The target is translation initiation factor IF-1 from Silvanigrellales, a small protein that helps bacterial ribosomes begin protein synthesis. The site is a patch of strands and loops where hydrophobic side chains lie beside polar and charged ones.

Target sequence: MAEYENKPKKVKFDEDDKAKKVELEEDDKPKKVELEGIVAEKLPNNLFIVELDNSLKVLAHVSGRMKMNCINILPSDRVKVELNPNDKTKDGRFRAKIVFRSK

Starting binder, a nanobody: QVKLQQSGGGLVQPGGSLRLSCAASESLSSFNSMGWYRQAPGNQRELVATIFSGGIILYADSVKGRFTISRDNAKNTVYLQMNNLEPGDTAVYYCNLALRRSGGRVEAYWGQGTQVTVSS

The predicted pose of the binder on its target:
């Protein structure tokens, strides 16, 4: 539940141009962010624990493109992941997708 | 070399508010992430809130809707506004800063910790 909602529009703006511009910028933001970290552990079913550079641990799976290219992910590999702030496991761990391995 | 100076903790009653500050001794222009963790006695340190470069913010489920992380780049400072505090928020709060250095290496820095106690 990492959602922040910005719907006080009735109170916020009687000035349509300002409200419209702010909403357009929010609509254009990507919902995913690329983060970097180190693979801490390989789990069953091609899942991984990745420790991000800020010490946050996430549950990651390998992208379809990397699977197609036969890229093997090992502990200690440095990776980029895509994270959706609203995507968590039932025990509260953030989920992510590994999209790149740099070494 | 980067130093993080924290301030703003203390004792507060349930339902009260506190604002934590963390000032960096150097520019935050190259930050990878900045945020707050906390540790209560007998527990592991846990994420509270973090801002990544690019603007994405994460919150722990236990604080969402009550805590707000923000920053002021002109002052090289990150803030944690804590509203509607509960006894379960009692912990030492640590500021964390991850900087990207030349060569792509990320270095992490921690503040000294500040105690927050929520008790009637």
């Amino acid at each position: 539940m990492a959602e922040y909602e910005n719907k006080p529009k009735k109170v916020k703006f009687d000035e349509d141009d300002k409200a419209k511009k702010v909403e357009l910028e929010e609509d254009d933001k990507p919902k995913k962010v690329e983060l970097e970290g180190i693979v801490a552990e390989k789990l069953p079913n091609n899942l991984f624990i990745v420790e991000l550079d800020n010490s946050l641990k996430v549950l990651a799976h390998v992208s379809g493109r990397m699977k197609m290219n036969c890229i093997n992910i090992l502990p200690s590999d440095r990776v980029k992941v895509e994270l959706n702030p609203n995507d968590k496991t039932k025990d509260g761990r953030f989920r992510a997708k590994i999209v790149f391995r740099s070494k | 070399q980067v130093k993080l100076q924290q301030s703003g903790g203390g004792l507060v009653q349930p339902g009260g508010s506190l604002r934590l500050s963390c000032a960096a001794s150097e520019s935050l222009s190259s930050f990878n992430s900045m945020g707050w963790y906390r540790q209560a006695p007998g527990n592991q340190r846990e994420l509270v809130a973090t801002i990544f470069s690019g603007g994405i913010i994460l919150y722990a489920d236990s604080v969402k809707g009550r805590f707000t992380i923000s920053r002021d780049n002109a002052k090289n400072t990150v803030y944690l506004q804590m509203n509607n505090l509960e006894p379960g928020d009692t912990a030492v709060y640590y500021c964390n800063l991850a900087l990207r250095r030349s060569g792509g290496r990320v270095e992490a820095y921690w503040g000294q910790g500040t105690q927050v106690t929520v008790s009637s």

Residues are numbered sequentially along each chain, without an antibody scheme. Every structure and outcome here is computed, with binding judged from predicted complexes rather than measured.

At the start, the binder's Leu47, Phe52, Ile56 and Leu58 cover the target's Val33, Leu35, Leu56, Leu83, Pro85 and Phe94. Binder Tyr37 hydrogen-bonds to the backbone of target Asn54, and binder Asp61 forms a salt bridge with target Lys88. Each step mutates the running best.

## Step 1: positions 56 and 108

What happens with threonine in place of Ile56 in CDR2 and leucine in place of Ala108 in CDR3? Predicted binding is about unchanged, so neither is kept. Thr56 holds on to target Val33 and adds Pro85, while Leu108 reaches target Asp53 and Asn54. The pose shifts, and binder Tyr59 gains a backbone hydrogen bond to target Lys88. More contacts need not mean a better design.

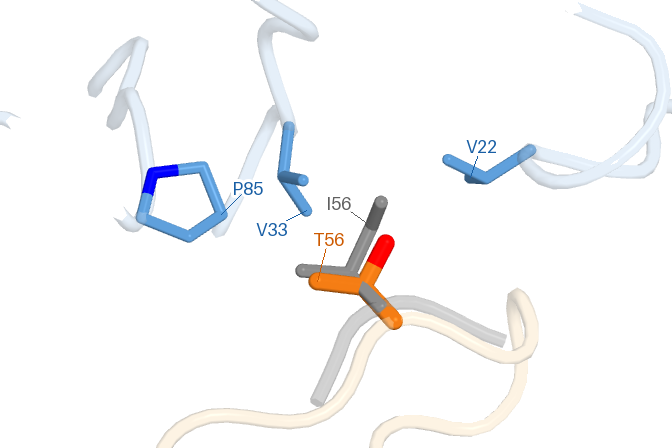
Threonine in place of Ile56 near target Val22, Val33 and Pro85, with the old side chain gray, the new one orange and target residues blue. The close-ups each come from a single predicted structure, whose polar contacts are dashed; a bond that most other predictions lack is treated as absent in the text.

## Step 2: position 59

How does methionine fare in place of Tyr59 in CDR2? It ranks better and becomes the running best. Tyrosine only grazes target Lys88 and Phe94, whereas Met59 makes a backbone hydrogen bond to Lys88 in a shifted pose. A flexible side chain may let the backbone settle, but that bond also appears in step 1, so it cannot be the whole explanation.

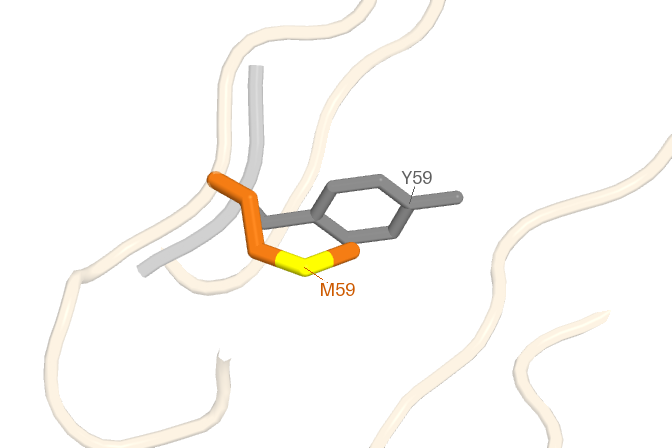
Methionine in place of Tyr59, with no target residue near enough to draw.

## Step 3: positions 56 and 108

What about arginine in place of Ile56, with isoleucine in place of Ala108? The pair ranks far worse, and no reliable complex emerges. Ile56 rests against target Lys31 and Val33, where a positive charge could be unwelcome. Ala108 only brushes target Asp53 and Ser55, but its mutation may share the blame.

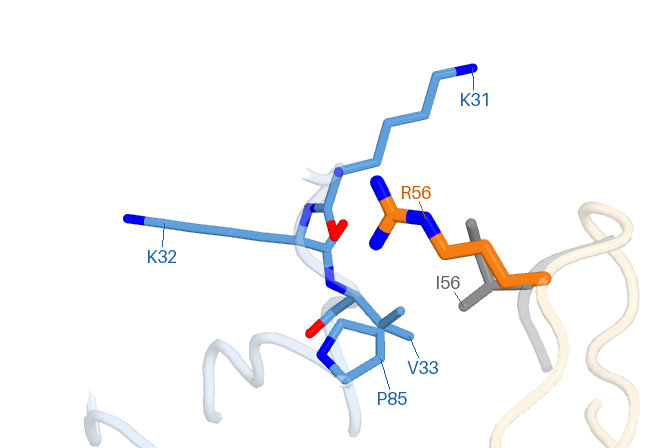
Arginine in place of Ile56, overlaid on the earlier pose near target Lys31, Lys32, Val33 and Pro85.

## Step 4: position 33

Can CDR1 take glutamine in place of Ser33? Predicted binding is sharply reduced. Serine sits at the edge of contact with target Asn54, and with glutamine the binder finds no convincing pose. Perhaps the longer side chain lacks room.

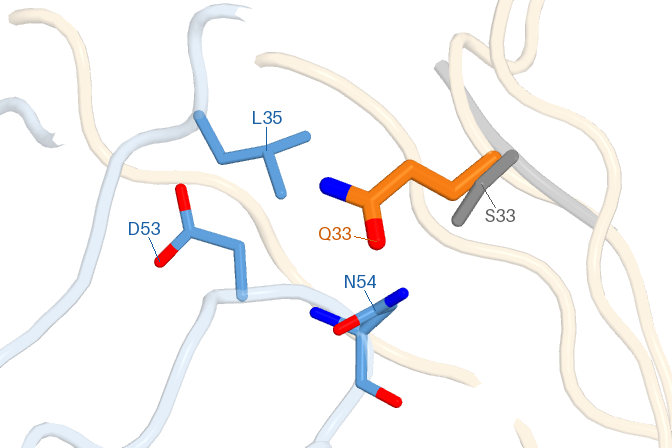
Glutamine in place of Ser33, overlaid on the earlier pose near target Leu35, Asp53 and Asn54.

## Step 5: positions 29 and 59

What follows from arginine in place of Ser29 in CDR1 and tyrosine in place of Met59? The design underperforms in silico, and its placement becomes uncertain. Ser29 has no lasting target contact to lose, while Met59 bonds through its backbone to target Lys88. Undoing step 2 is a plausible cause, though this pair cannot isolate it.

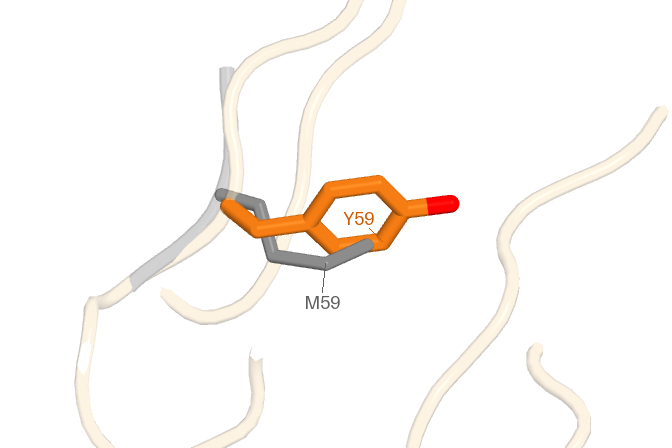
Tyrosine in place of Met59, overlaid on the earlier pose, with no target residue near enough to draw.

## Step 6: position 100

What does tyrosine do in place of Arg100 in CDR3? It is predicted to diminish binding greatly, leaving no dependable pose. Arg100 makes no steady contact with the target in the running best, so contacts do not explain the loss.

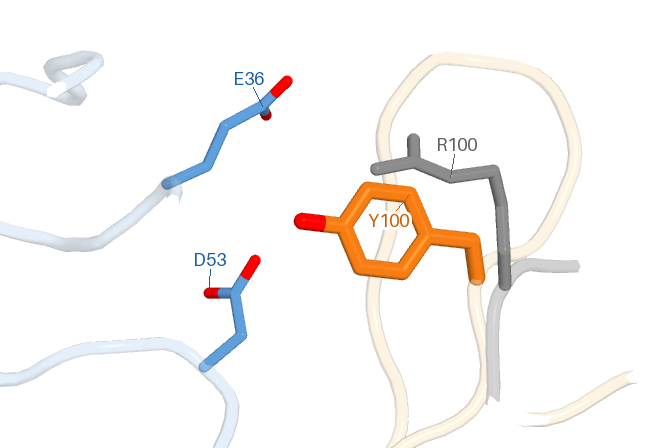
Tyrosine in place of Arg100, overlaid on the earlier pose near target Glu36 and Asp53.

## Step 7: position 33

And glutamate in place of Ser33? It ranks far worse. Serine's light touch on target Asn54 again gives way to an unresolved complex. Since neutral glutamine and charged glutamate both do badly, size is a likelier problem than charge.

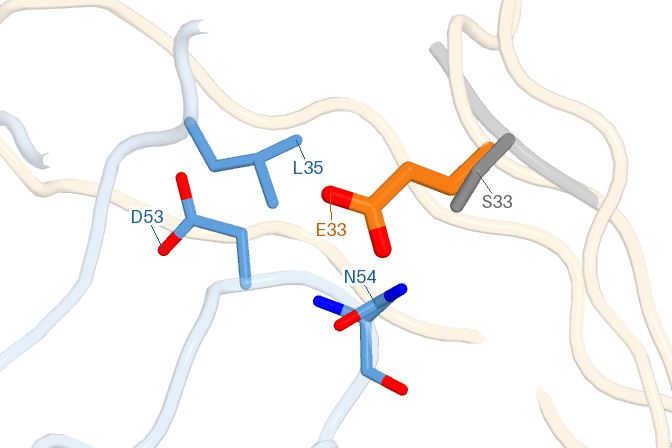
Glutamate in place of Ser33, overlaid on the earlier pose near target Leu35, Asp53 and Asn54.

## Step 8: positions 50 and 107

What comes of asparagine in place of Thr50 in CDR2 and proline in place of Glu107 in CDR3? Predicted binding is greatly improved, and both are carried forward. Asn50, like threonine, hardly meets target Asn54. Pro107, however, lies against target Asp53, with which glutamate has no steady contact. Removing a negative charge near that aspartate, or stiffening the loop, may help, though neither mutation is tested alone.

Elsewhere, binder Ser33 now hydrogen-bonds to target Asn54, binder Asn96 packs against the same residue, and Ile56 reaches target Pro85. Binder Asp61 and Val106 lose their packing against target Lys88 and Asp53, respectively.

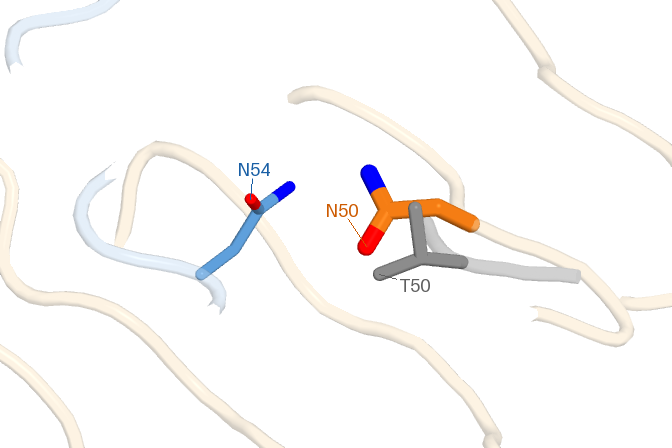
Asparagine in place of Thr50, beside target Asn54.

## Step 9: position 59

How does tyrosine in place of Met59 do on its own? It underperforms badly in silico. The pose shifts, the backbone hydrogen bond to target Lys88 fades to a glancing contact, and binder Leu58 leaves target Leu83. This suggests that methionine helps seat the neighboring stretch of CDR2.

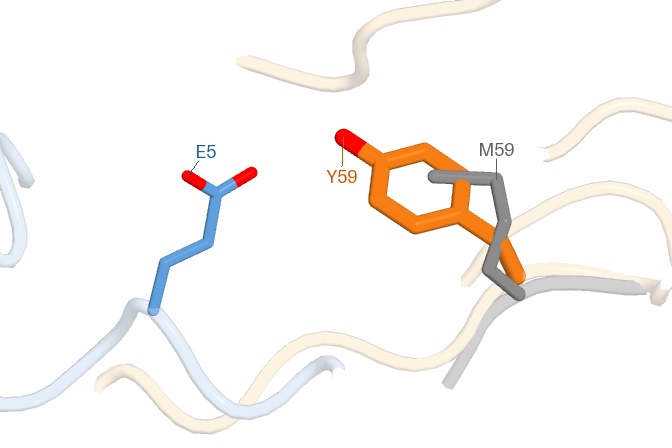
Tyrosine in place of Met59 near target Glu5, with the old binder overlaid on the new pose.

## Step 10: positions 58 and 107

Suppose asparagine goes in place of Leu58 in CDR2, and valine in place of Pro107? The result ranks far worse, with no trustworthy pose. Leu58 fits against target Leu83, Pro85 and Phe94, a hydrophobic cluster with little to offer an amide. Proline's contact with target Asp53 is also at stake, so either mutation could be responsible.

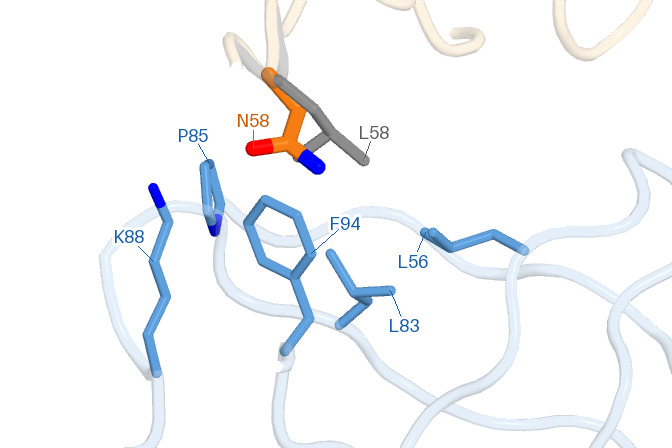
Asparagine in place of Leu58, overlaid on the earlier pose near target Leu83, Pro85 and Phe94.

## Step 11: positions 52 and 58

What if CDR2 has tryptophan in place of Phe52 and glutamine in place of Leu58? Predicted binding falls steeply, and the binder cannot be placed with confidence. Tryptophan may be too bulky where phenylalanine meets target Val33 and Leu35. Glutamine again offers a polar group to the cluster around target Phe94. The two effects cannot be separated.

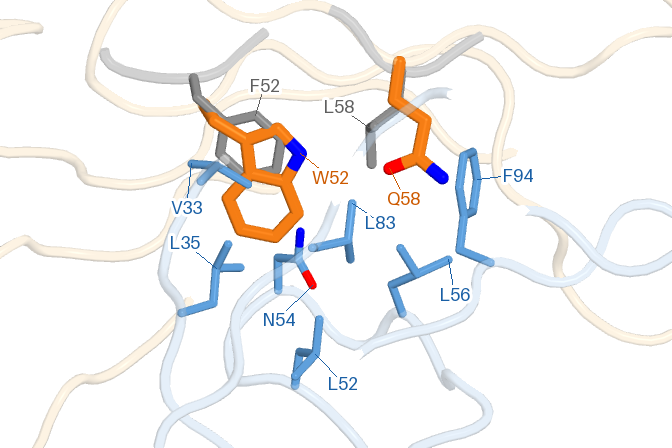
Tryptophan in place of Phe52 and glutamine in place of Leu58, overlaid on the earlier pose near target Val33, Leu35, Leu83 and Phe94.

## Step 12: position 107

What is the effect of tyrosine in place of Pro107? The design ranks far worse. Proline's packing against target Asp53 disappears, tyrosine finds no stable partner, and the binder adopts a different pose. Proline may be shaping CDR3 in a way that tyrosine cannot.

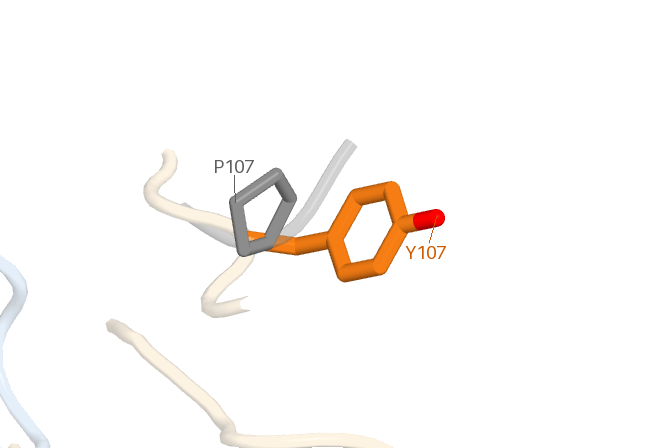
Tyrosine in place of Pro107, with the old binder overlaid on the new pose and no target residue near enough to draw.

## Step 13: position 96

How about glutamine in place of Asn96, at the base of CDR3? Predicted binding is reduced. Yet glutamine keeps the packing against target Asn54 and adds hydrogen bonds to its backbone and to target Ser55. Binder Lys64 also moves away from the like charge of target Lys88. These seemingly favorable changes leave the result unexplained.

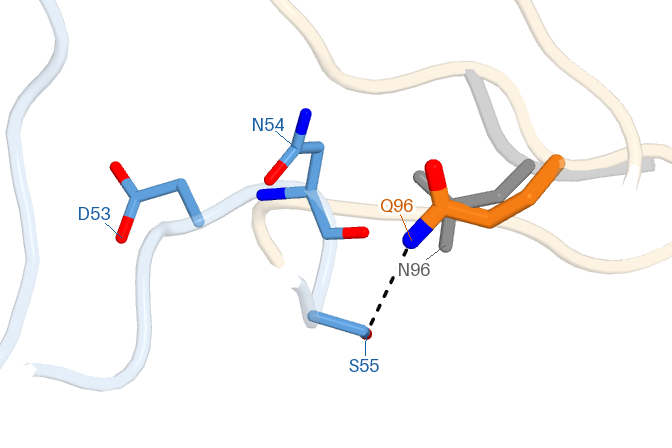
Glutamine in place of Asn96, near target Asp53, Asn54 and Ser55.

## Step 14: position 52

What does one hydroxyl change, with tyrosine in place of Phe52? The mutation is predicted to diminish binding severely. The ring still meets target Val33 and Leu35 and gains a hydrogen bond to target Asn54, but the pose shifts. Accommodating the hydroxyl may cost more than the bond returns.

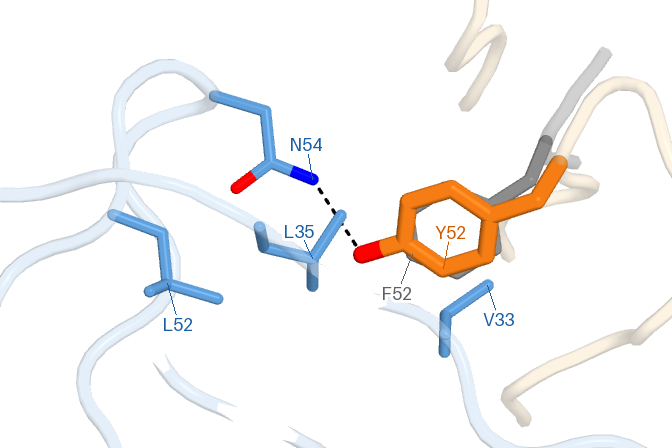
Tyrosine in place of Phe52, near target Val33, Leu35, Leu52 and Asn54.

## Step 15: position 98

What happens with leucine in place of Ala98 in CDR3? It outperforms the running best in silico and replaces it. Alanine touches only target Asn54, while leucine also reaches Asp53, probably filling spare space.

As the pose shifts, binder Tyr37 meets target Ser55, and binder Arg105 forms a salt bridge with target Asp53 while nearing the like-charged Arg78. Binder Phe52, Asn96 and Pro107 lose their packing against target Leu35, Asn54 and Asp53, respectively.

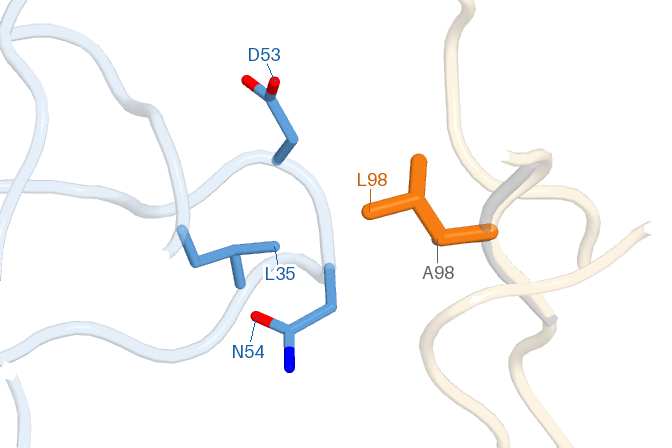
Leucine in place of Ala98 near target Leu35, Asp53 and Asn54, with the old binder overlaid on the new pose.

## Step 16: positions 106 and 108

How does CDR3 respond to arginine in place of Val106 and leucine in place of Ala108? The pair is predicted to boost binding, and both are kept. Neither valine nor arginine holds a steady target contact, but Leu108 packs against target Asn54, which alanine only skims.

The pose shifts, bringing CDR2 alongside the target's N-terminal segment. Binder Gly55 and Ile57 make backbone-to-backbone hydrogen bonds with target Glu5 and Glu3, respectively, and binder Ile51 packs against Glu5. Binder Arg105 leaves both Asp53 and Arg78. The new backbone pairing may drive the gain, but neither mutation can claim it alone, and Leu108 brings no net gain in step 1's pair.

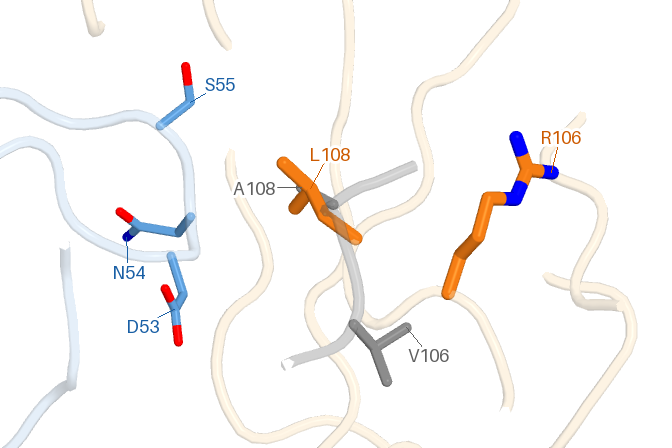
Arginine in place of Val106 and leucine in place of Ala108, near target Asp53, Asn54 and Ser55.

## Step 17: positions 50 and 58

What about glutamine in place of Asn50 and isoleucine in place of Leu58? These conservative mutations rank far worse. Gln50 remains marginal at target Asn54, and Ile58 keeps target Pro85 and Phe94 but misses Leu83. Binder Phe52 regains target Leu35, but binder Lys64 nears target Lys88, and the CDR2 contacts with target Glu3 and Glu5 vanish. Isoleucine's different branching may unseat the loop, though glutamine could contribute.

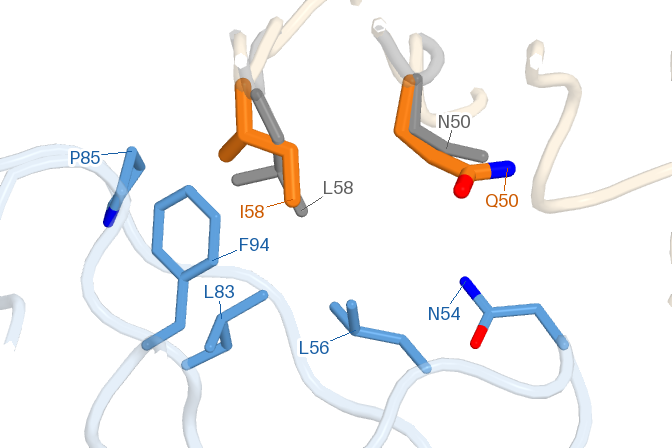
Glutamine in place of Asn50 and isoleucine in place of Leu58 near target Asn54, Leu83, Pro85 and Phe94, with the old binder overlaid on the new pose.

## What this target wants

The overall best is the design from step 16, which carries Asn50, Met59, Leu98, Arg106, Pro107 and Leu108. It ranks far better than the start, and its predicted interface is confident.

Final sequence: QVKLQQSGGGLVQPGGSLRLSCAASESLSSFNSMGWYRQAPGNQRELVANIFSGGIILMADSVKGRFTISRDNAKNTVYLQMNNLEPGDTAVYYCNLLLRRSGGRRPLYWGQGTQVTVSS

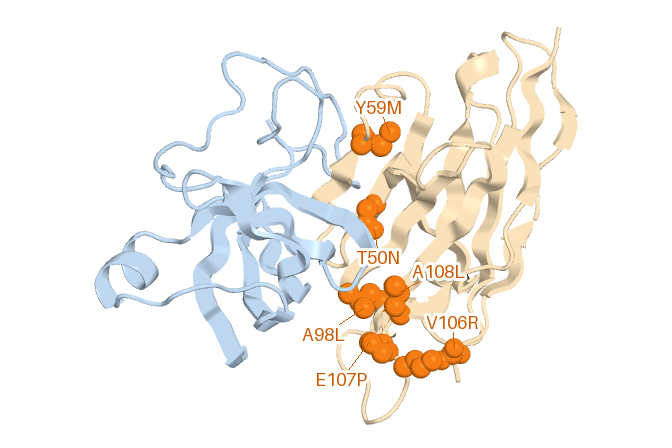
The final complex, with the target pale blue, the binder pale orange and side chains that differ from the start as orange spheres.

The predictions favor hydrophobic side chains over the target's hydrophobic patch: binder Leu47 on Leu56 and Phe94, Phe52 on Val33, Ile56 along Pro30 to Val33, and Leu58 on Leu83, Pro85 and Phe94.

Around target Asn54, they favor short polar residues at binder positions 33 and 96, a backbone-directed hydrogen bond from Tyr37, and packing from Leu98 and Leu108. Pro107 may serve mainly to shape its loop.

At the edges, the favored design pairs its CDR2 backbone with target Glu3 and Glu5, and binder Arg71 forms a salt bridge with Glu5. Target Lys88 is held by binder Asp61 and the backbone of Met59.

The predictions argue against longer side chains at binder positions 33 and 96, and against tyrosine at 52, 59, 100 or 107. Arginine at 56, tryptophan at 52 and replacements for Leu58 also look risky, though each is tried only in a pair. An added hydrogen bond is no assurance of better predicted binding.